The target is a SpaA-like prealbumin fold domain-containing protein.

Target sequence: MSFANFSFTNTDRTDDQIFNTNLKLTVLDEMGNPVEGATIKLYENEEDYNASENHIKEVFKTDKRGRVTIKDLDAEKYFVNVEKGDLNNYMTGNIVGPLENAKLNKANIIIN

Starting minibinder: QRRQRRRLRRQLRYLRRALRNGLDVYTYVLEPAPGGADDDDDDDDDVVLDPRVPREMSRERIINVIRMLERKLAAQ

Here is the predicted structure of the unmutated complex.
Amino acid sequence: MSFANFSFTNTDRTDDQIFNTNLKLTVLDEMGNPVEGATIKLYENEEDYNASENHIKEVFKTDKRGRVTIKDLDAEKYFVNVEKGDLNNYMTGNIVGPLENAKLNKANIIIN
Amino acid sequence: QRRQRRRLRRQLRYLRRALRNGLDVYTYVLEPAPGGADDDDDDDDDVVLDPRVPREMSRERIINVIRMLERKLAAQ
């Protein structure tokens, strides 16, 4: 197998890696405190997000530090629903992206 | 559950008022911050998504969020 042409000289490093695009979310309240047990759902388009239908992967929950890492994402952009009790992210940041390929993308999501 | 309803109703009133008065409603897009020129560390394989870009919510999206809030209130 020959990949030794000149067009790939600058990208050989990426050919040896698994293209895992990951998203690490930290959920915070208005005071900046991490929120444990917040429910997170990801959607690939606005229509599904608005209808609360066809979220991708499983439903996620944040850990004791308010965090969750979501792995192996294929789309560039996601709509994110985050809720804990009566707090939500409907107006505080619900669109993430474009995600950078083969990177761990980190975002803080505020719920209020 | 009464606290959840109060918070949801507050959000609903805000969105209905904004829609009625023709006011813009914004959300934030969390996107990669512009790269700095001083990126010297090998541990810079992480990307921070920053809520720096406000995006105007369309009238249709505001209405859909209102519907989501109404469904949550009705589920009680």

Every structure and binding effect described here is computed rather than measured.

## Variant 1: D46E and R61E

The D46E/R61E variant's predicted affinity rises above that of the starting design. The binder's longer E46, in a loop, keeps the salt bridge to target K106. In helix 2, binder E61 still hydrogen-bonds to target N94 and now meets Y49, but trades a salt bridge with target E46 for a like-charge approach. New contacts elsewhere, including binder R7 pairing with target E30, may offset that cost. This variant becomes the incumbent, the design on which further replacements are made.

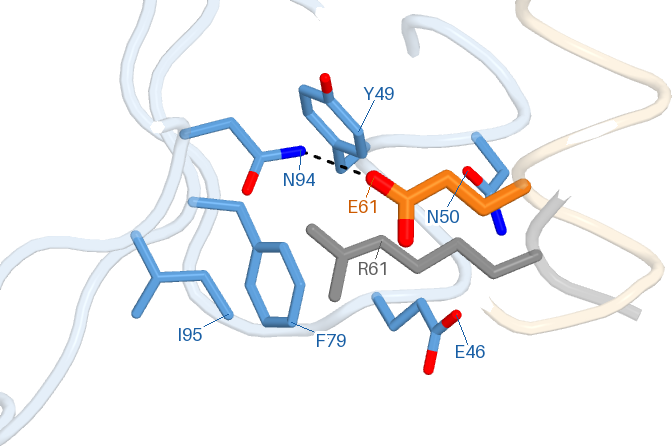
R61E near target E46, Y49 and N94, with the old side chain gray, the new one orange and target residues blue. Throughout, dashed lines are the polar contacts of just the one model drawn; the text goes by what most predictions agree on, which may be fewer bonds.

## Variant 2: E46G and E61Q

Following E46G and E61Q, the binder is expected to bind less tightly than the incumbent. Glycine has no side chain to pair with target K106, and binder Q61 loses target Y49 and N94. Removing the like charge apparently does not compensate, and the incumbent stays.

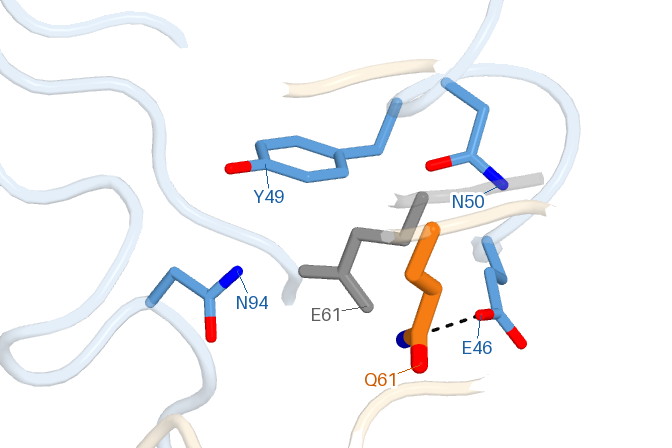
E61Q beside target E46, Y49 and N94.

## Variant 3: Q11R and M68L

Carrying Q11R and M68L, the binder is improved in modelled binding. In helix 1, Q11 rests against target M91, whereas the longer arginine hydrogen-bonds to target N112, including its backbone. Binder L68 touches target Y90 as methionine did. The new bonds suggest arginine matters more, though the pair is not separated. Both replacements carry forward.

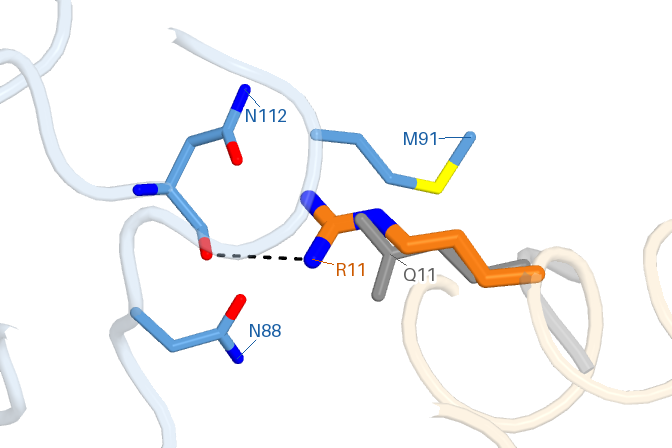
Q11R with target N88, M91 and N112.

## Variant 4: D44E and R55Y

With D44E and R55Y, predicted affinity sinks far below the incumbent's. Binder position 44 keeps its backbone hydrogen bond to target K103. In strand 2, however, R55 hydrogen-bonds to target N94 and lies against I95, while tyrosine finds no lasting partner, the likelier source of the damage. Neither replacement is kept.

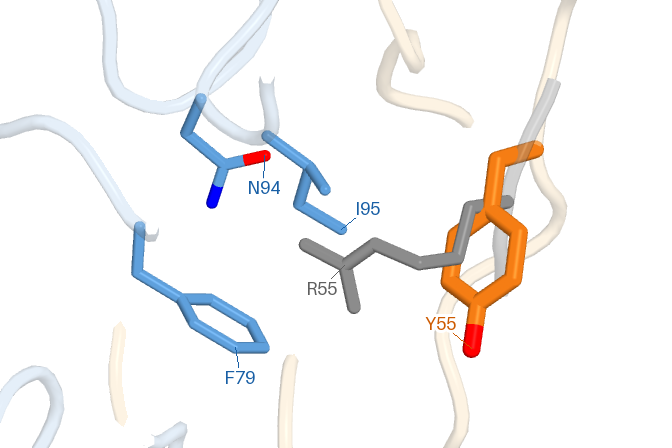
R55Y near target F79, N94 and I95.

## Variant 5: R11Q and E46D

After R11Q and E46D, both returns to starting residues, the binder is predicted to hold the target much less tightly. Binder D46 still pairs with target K106, but Q11 gives up target N112 for M91. This again points to the value of R11, which the incumbent retains.

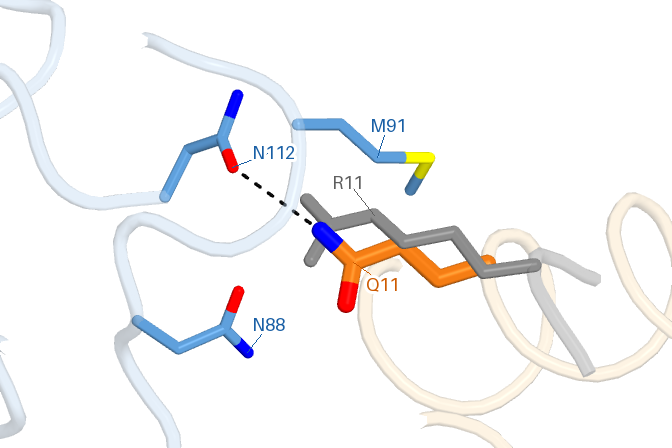
R11Q with target M91 and N112.

## Variant 6: R11E and K72D

With R11E and K72D, the binder is greatly impaired in computed binding. Both replacements reverse a positive charge, and neither acid finds a stable contact. Position 11 loses target N112, position 72 in helix 2 loses its salt bridge to target E83 and its hold on G85, D86 and Y90, and the binder shifts. This acidic patch plausibly repels aspartate. The incumbent stands.

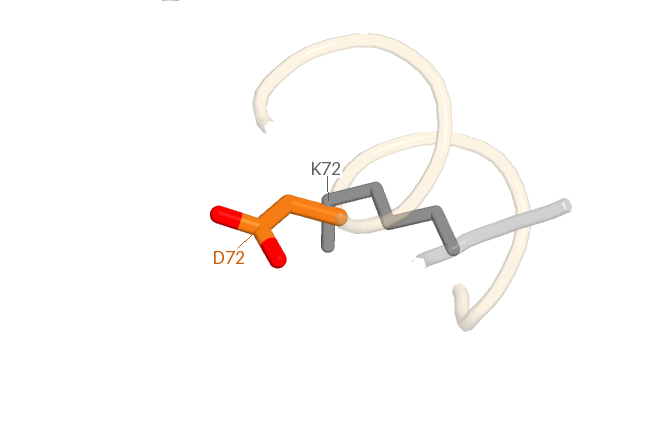
K72D, with the old binder laid onto the new pose and no target residue close enough to draw.

## Variant 7: P32M and D45I

The P32M/D45I variant's predicted affinity falls far below the incumbent's. The binder repositions, with M32 against target V96, G97, N105 and A107 instead of proline's P98 and E100. Binder position 45 loses its backbone pairing with target L104. Proline's rigidity may help organize this loop in a way methionine cannot. Both replacements are dropped.

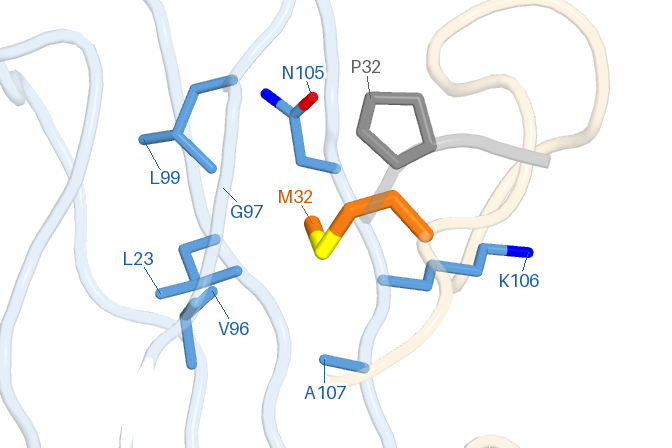
P32M among target V96, G97, N105 and A107.

## Variant 8: L8R and V47I

Following L8R and V47I, much weaker binding is expected. Binder R8 gains a salt bridge to target D86, but binder R5 loses its own, and L69 and K72 leave target Y90. Binder I47 preserves the backbone bonds to target L104 and K106. The new charge pair seems merely to displace another, and the incumbent stays.

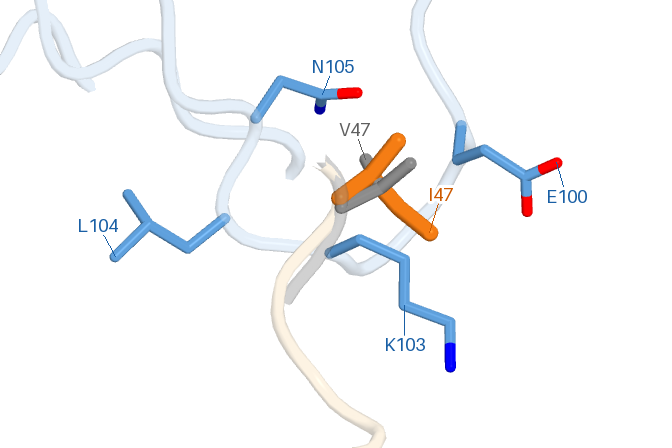
V47I beside target E100, K103 and L104.

## Variant 9: R7L and L8F

Carrying R7L and L8F, the binder is impaired in predicted binding. Leucine cannot reproduce the salt bridge from R7, in helix 1, to target E30. Binder F8 touches target D86 as leucine did, but an aromatic ring probably offers that acid little. Neither replacement is adopted.

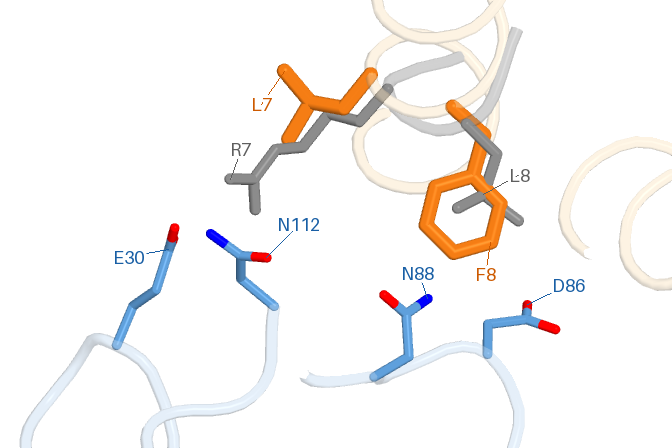
R7L and L8F near target E30 and D86.

## Variant 10: R7K and V47H

The R7K/V47H variant's computed affinity stays about level with the incumbent's. Lysine preserves the salt bridge to target E30, suggesting that positive charge is what counts there. Binder H47 keeps the bonds to target L104 and K106, which use only its backbone. The incumbent is unchanged.

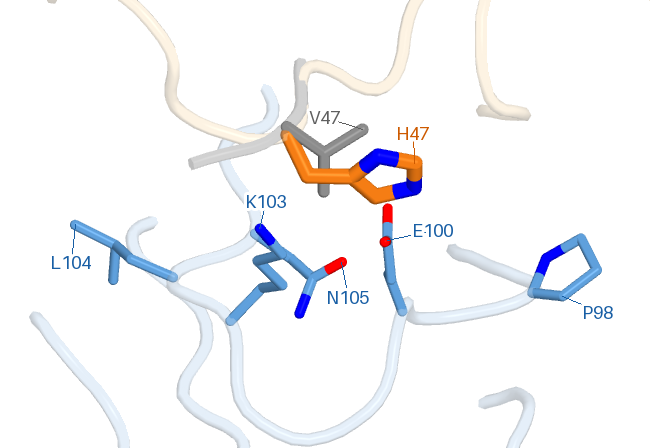
V47H beside target E100, K103 and L104.

## Variant 11: P32R and R55F

After P32R and R55F, the binder is predicted to bind far less tightly. It cannot be placed reliably on the target, so there are no new contacts to interpret. Losing proline's fit against target P98 or arginine's hydrogen bond to target N94 could contribute. The variant is set aside.

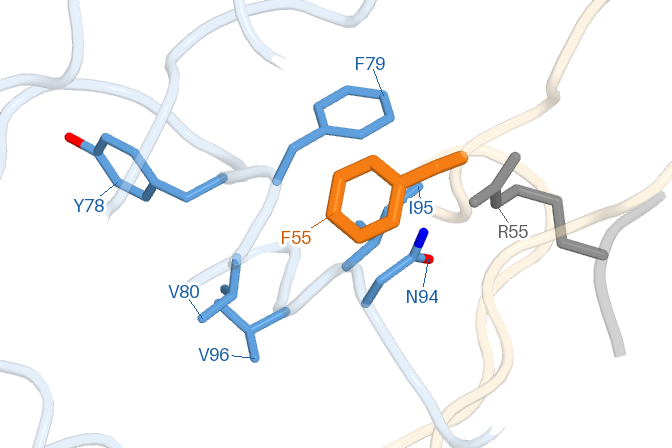
R55F near target F79, N94 and I95, with the variant laid onto the earlier design's pose.

## Variant 12: V25L and E31D

With V25L and E31D, modelled binding is severely impaired. The larger binder L25 makes fuller contact with target M91, while D31 only grazes target G97 and P98. These small loop changes do not explain the drop, although binder R5, T27 and P32 also lose contacts. The incumbent remains.

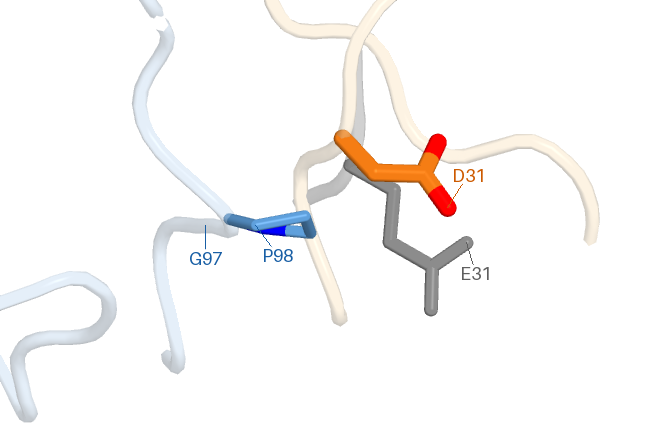
E31D near target G97 and P98.

## Variant 13: V47W and L49Y

The V47W/L49Y variant's predicted affinity roughly matches the incumbent's. Both loop positions lose their backbone bonds to the target strand carrying K106: W47 moves to target L28, and Y49 has no persistent partner. In the rearranged complex, binder A33 pairs with the K106 backbone instead, perhaps compensating. The replacements are not carried forward.

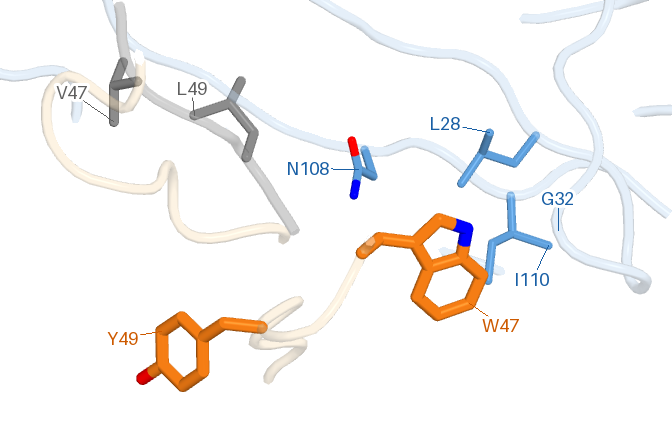
V47W and L49Y near target L28, N108 and I110, with the old binder laid onto the new pose.

## Variant 14: E31L and D50N

Following E31L and D50N, the binder is expected to bind more tightly. Binder L31 only brushes the target, much as glutamate did. Where D50 had no stable contact, binder N50 hydrogen-bonds to the backbone of target K106 and N108 and touches A107. An amide can donate hydrogen bonds that a carboxylate cannot, which may explain the fit.

The pose also changes, with binder A33 and G35 pairing with target K106 and L104 as binder D45 and E46 give up contacts there. Neither replacement can be credited alone, and both enter the incumbent.

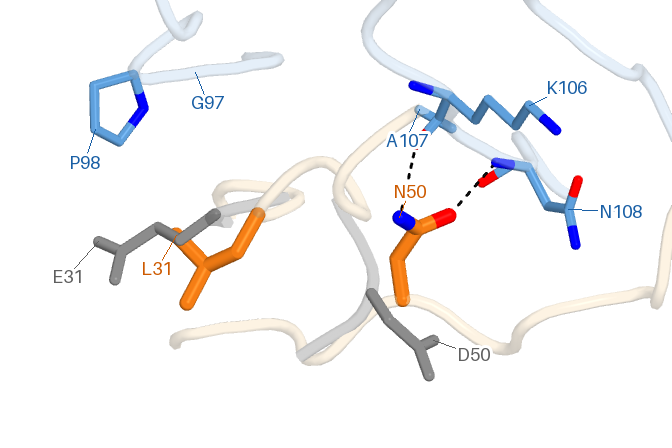
E31L and D50N with target G97, P98, K106, A107 and N108.

## Variant 15: V29Y and P32Y

Carrying V29Y and P32Y, the binder is greatly impaired in predicted binding. In the incumbent, V29 in strand 1 sits against target I95, and P32 against target G97, P98 and L99. The variant has no dependable placement, so crowding by the large rings is only a guess. It is discarded.

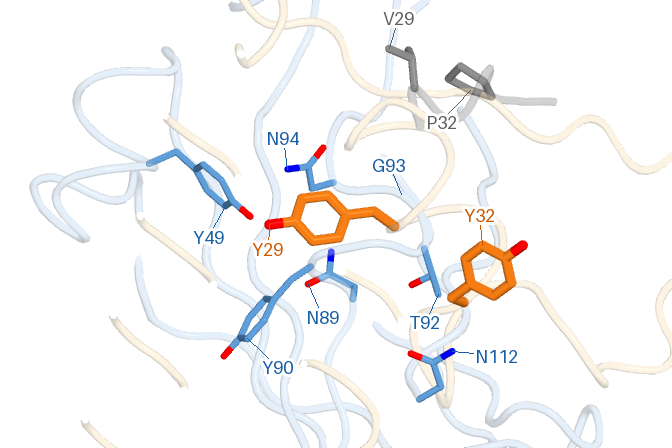
V29Y and P32Y, with the variant laid onto the earlier design's pose, and target Y90, T92, G93 and N94.

## Variant 16: L23E and Y26L

With L23E and Y26L, computed affinity stays about level. Binder position 23 has no lasting target contact in either form, and position 26 only skims target M91. Such peripheral positions plausibly tolerate change. The incumbent stays.

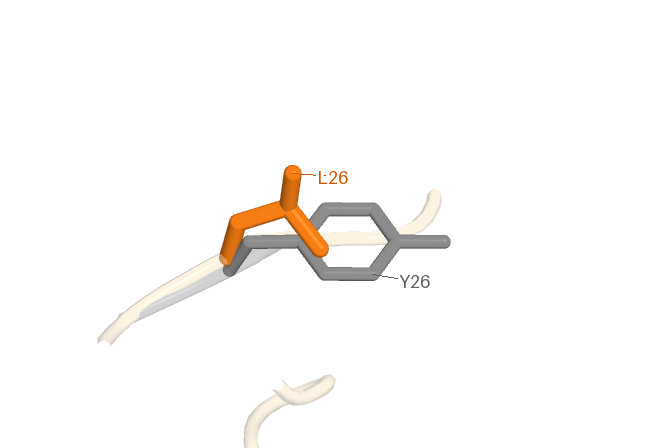
Y26L, with no target residue close enough to draw.

## Variant 17: E60Y and N64Q

After E60Y and N64Q, the binder is predicted to bind much less tightly. In helix 2, Y60 makes fuller contact with target N50, and Q64 keeps asparagine's contact there. Yet the binder moves, and helix 1 loses contacts with target E30, M91 and L87. Those distant losses may outweigh the local gain, and neither replacement is kept.

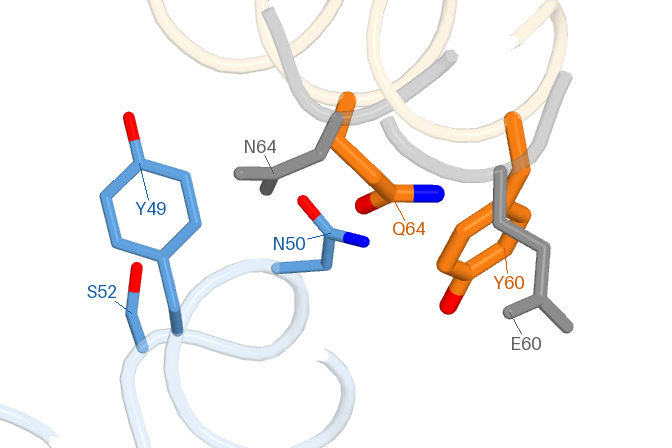
E60Y and N64Q near target Y49, N50 and S52.

## What this target wants

The best design is variant 14, which carries Q11R, E31L, D46E, D50N, R61E and M68L and is predicted to bind far better than the start.

Final sequence: QRRQRRRLRRRLRYLRRALRNGLDVYTYVLLPAPGGADDDDDDDDEVVLNPRVPREMSREEIINVIRLLERKLAAQ

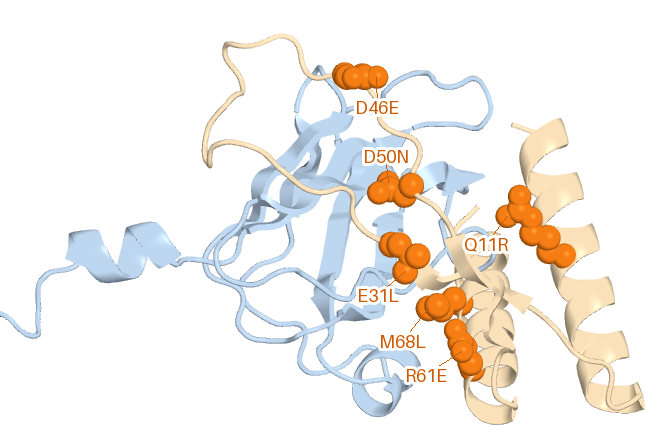
The final complex, with the target pale blue, the binder pale orange and side chains that differ from the start as orange spheres.

On the binder's helices, the predictions favor positive side chains: arginine or lysine at 7 for target E30, arginine at 11 for target N112, and lysine at 72 for target E83. Beside these, hydrophobic surfaces meet, with binder Y14 and L15 covering target M91, and binder V65, L68 and L69 covering target Y90.

Backbone bonding carries much of the rest. Binder T27, Y28 and L30 bond along target Y90 to G97, and binder A33 and G35 pair with target K106 and L104. Around them, the favored design has compact V29 and P32, an amide at 50 for the target backbone, and arginine at 55 for target N94 and I95.

Because replacements come in pairs, the cautions are inferences. The predictions disfavor acids at binder positions 11 and 72, loss of charge at 7, aromatic rings at 55 and bulky substitutes for P32. They also disfavor gaining a local contact at the expense of established ones elsewhere.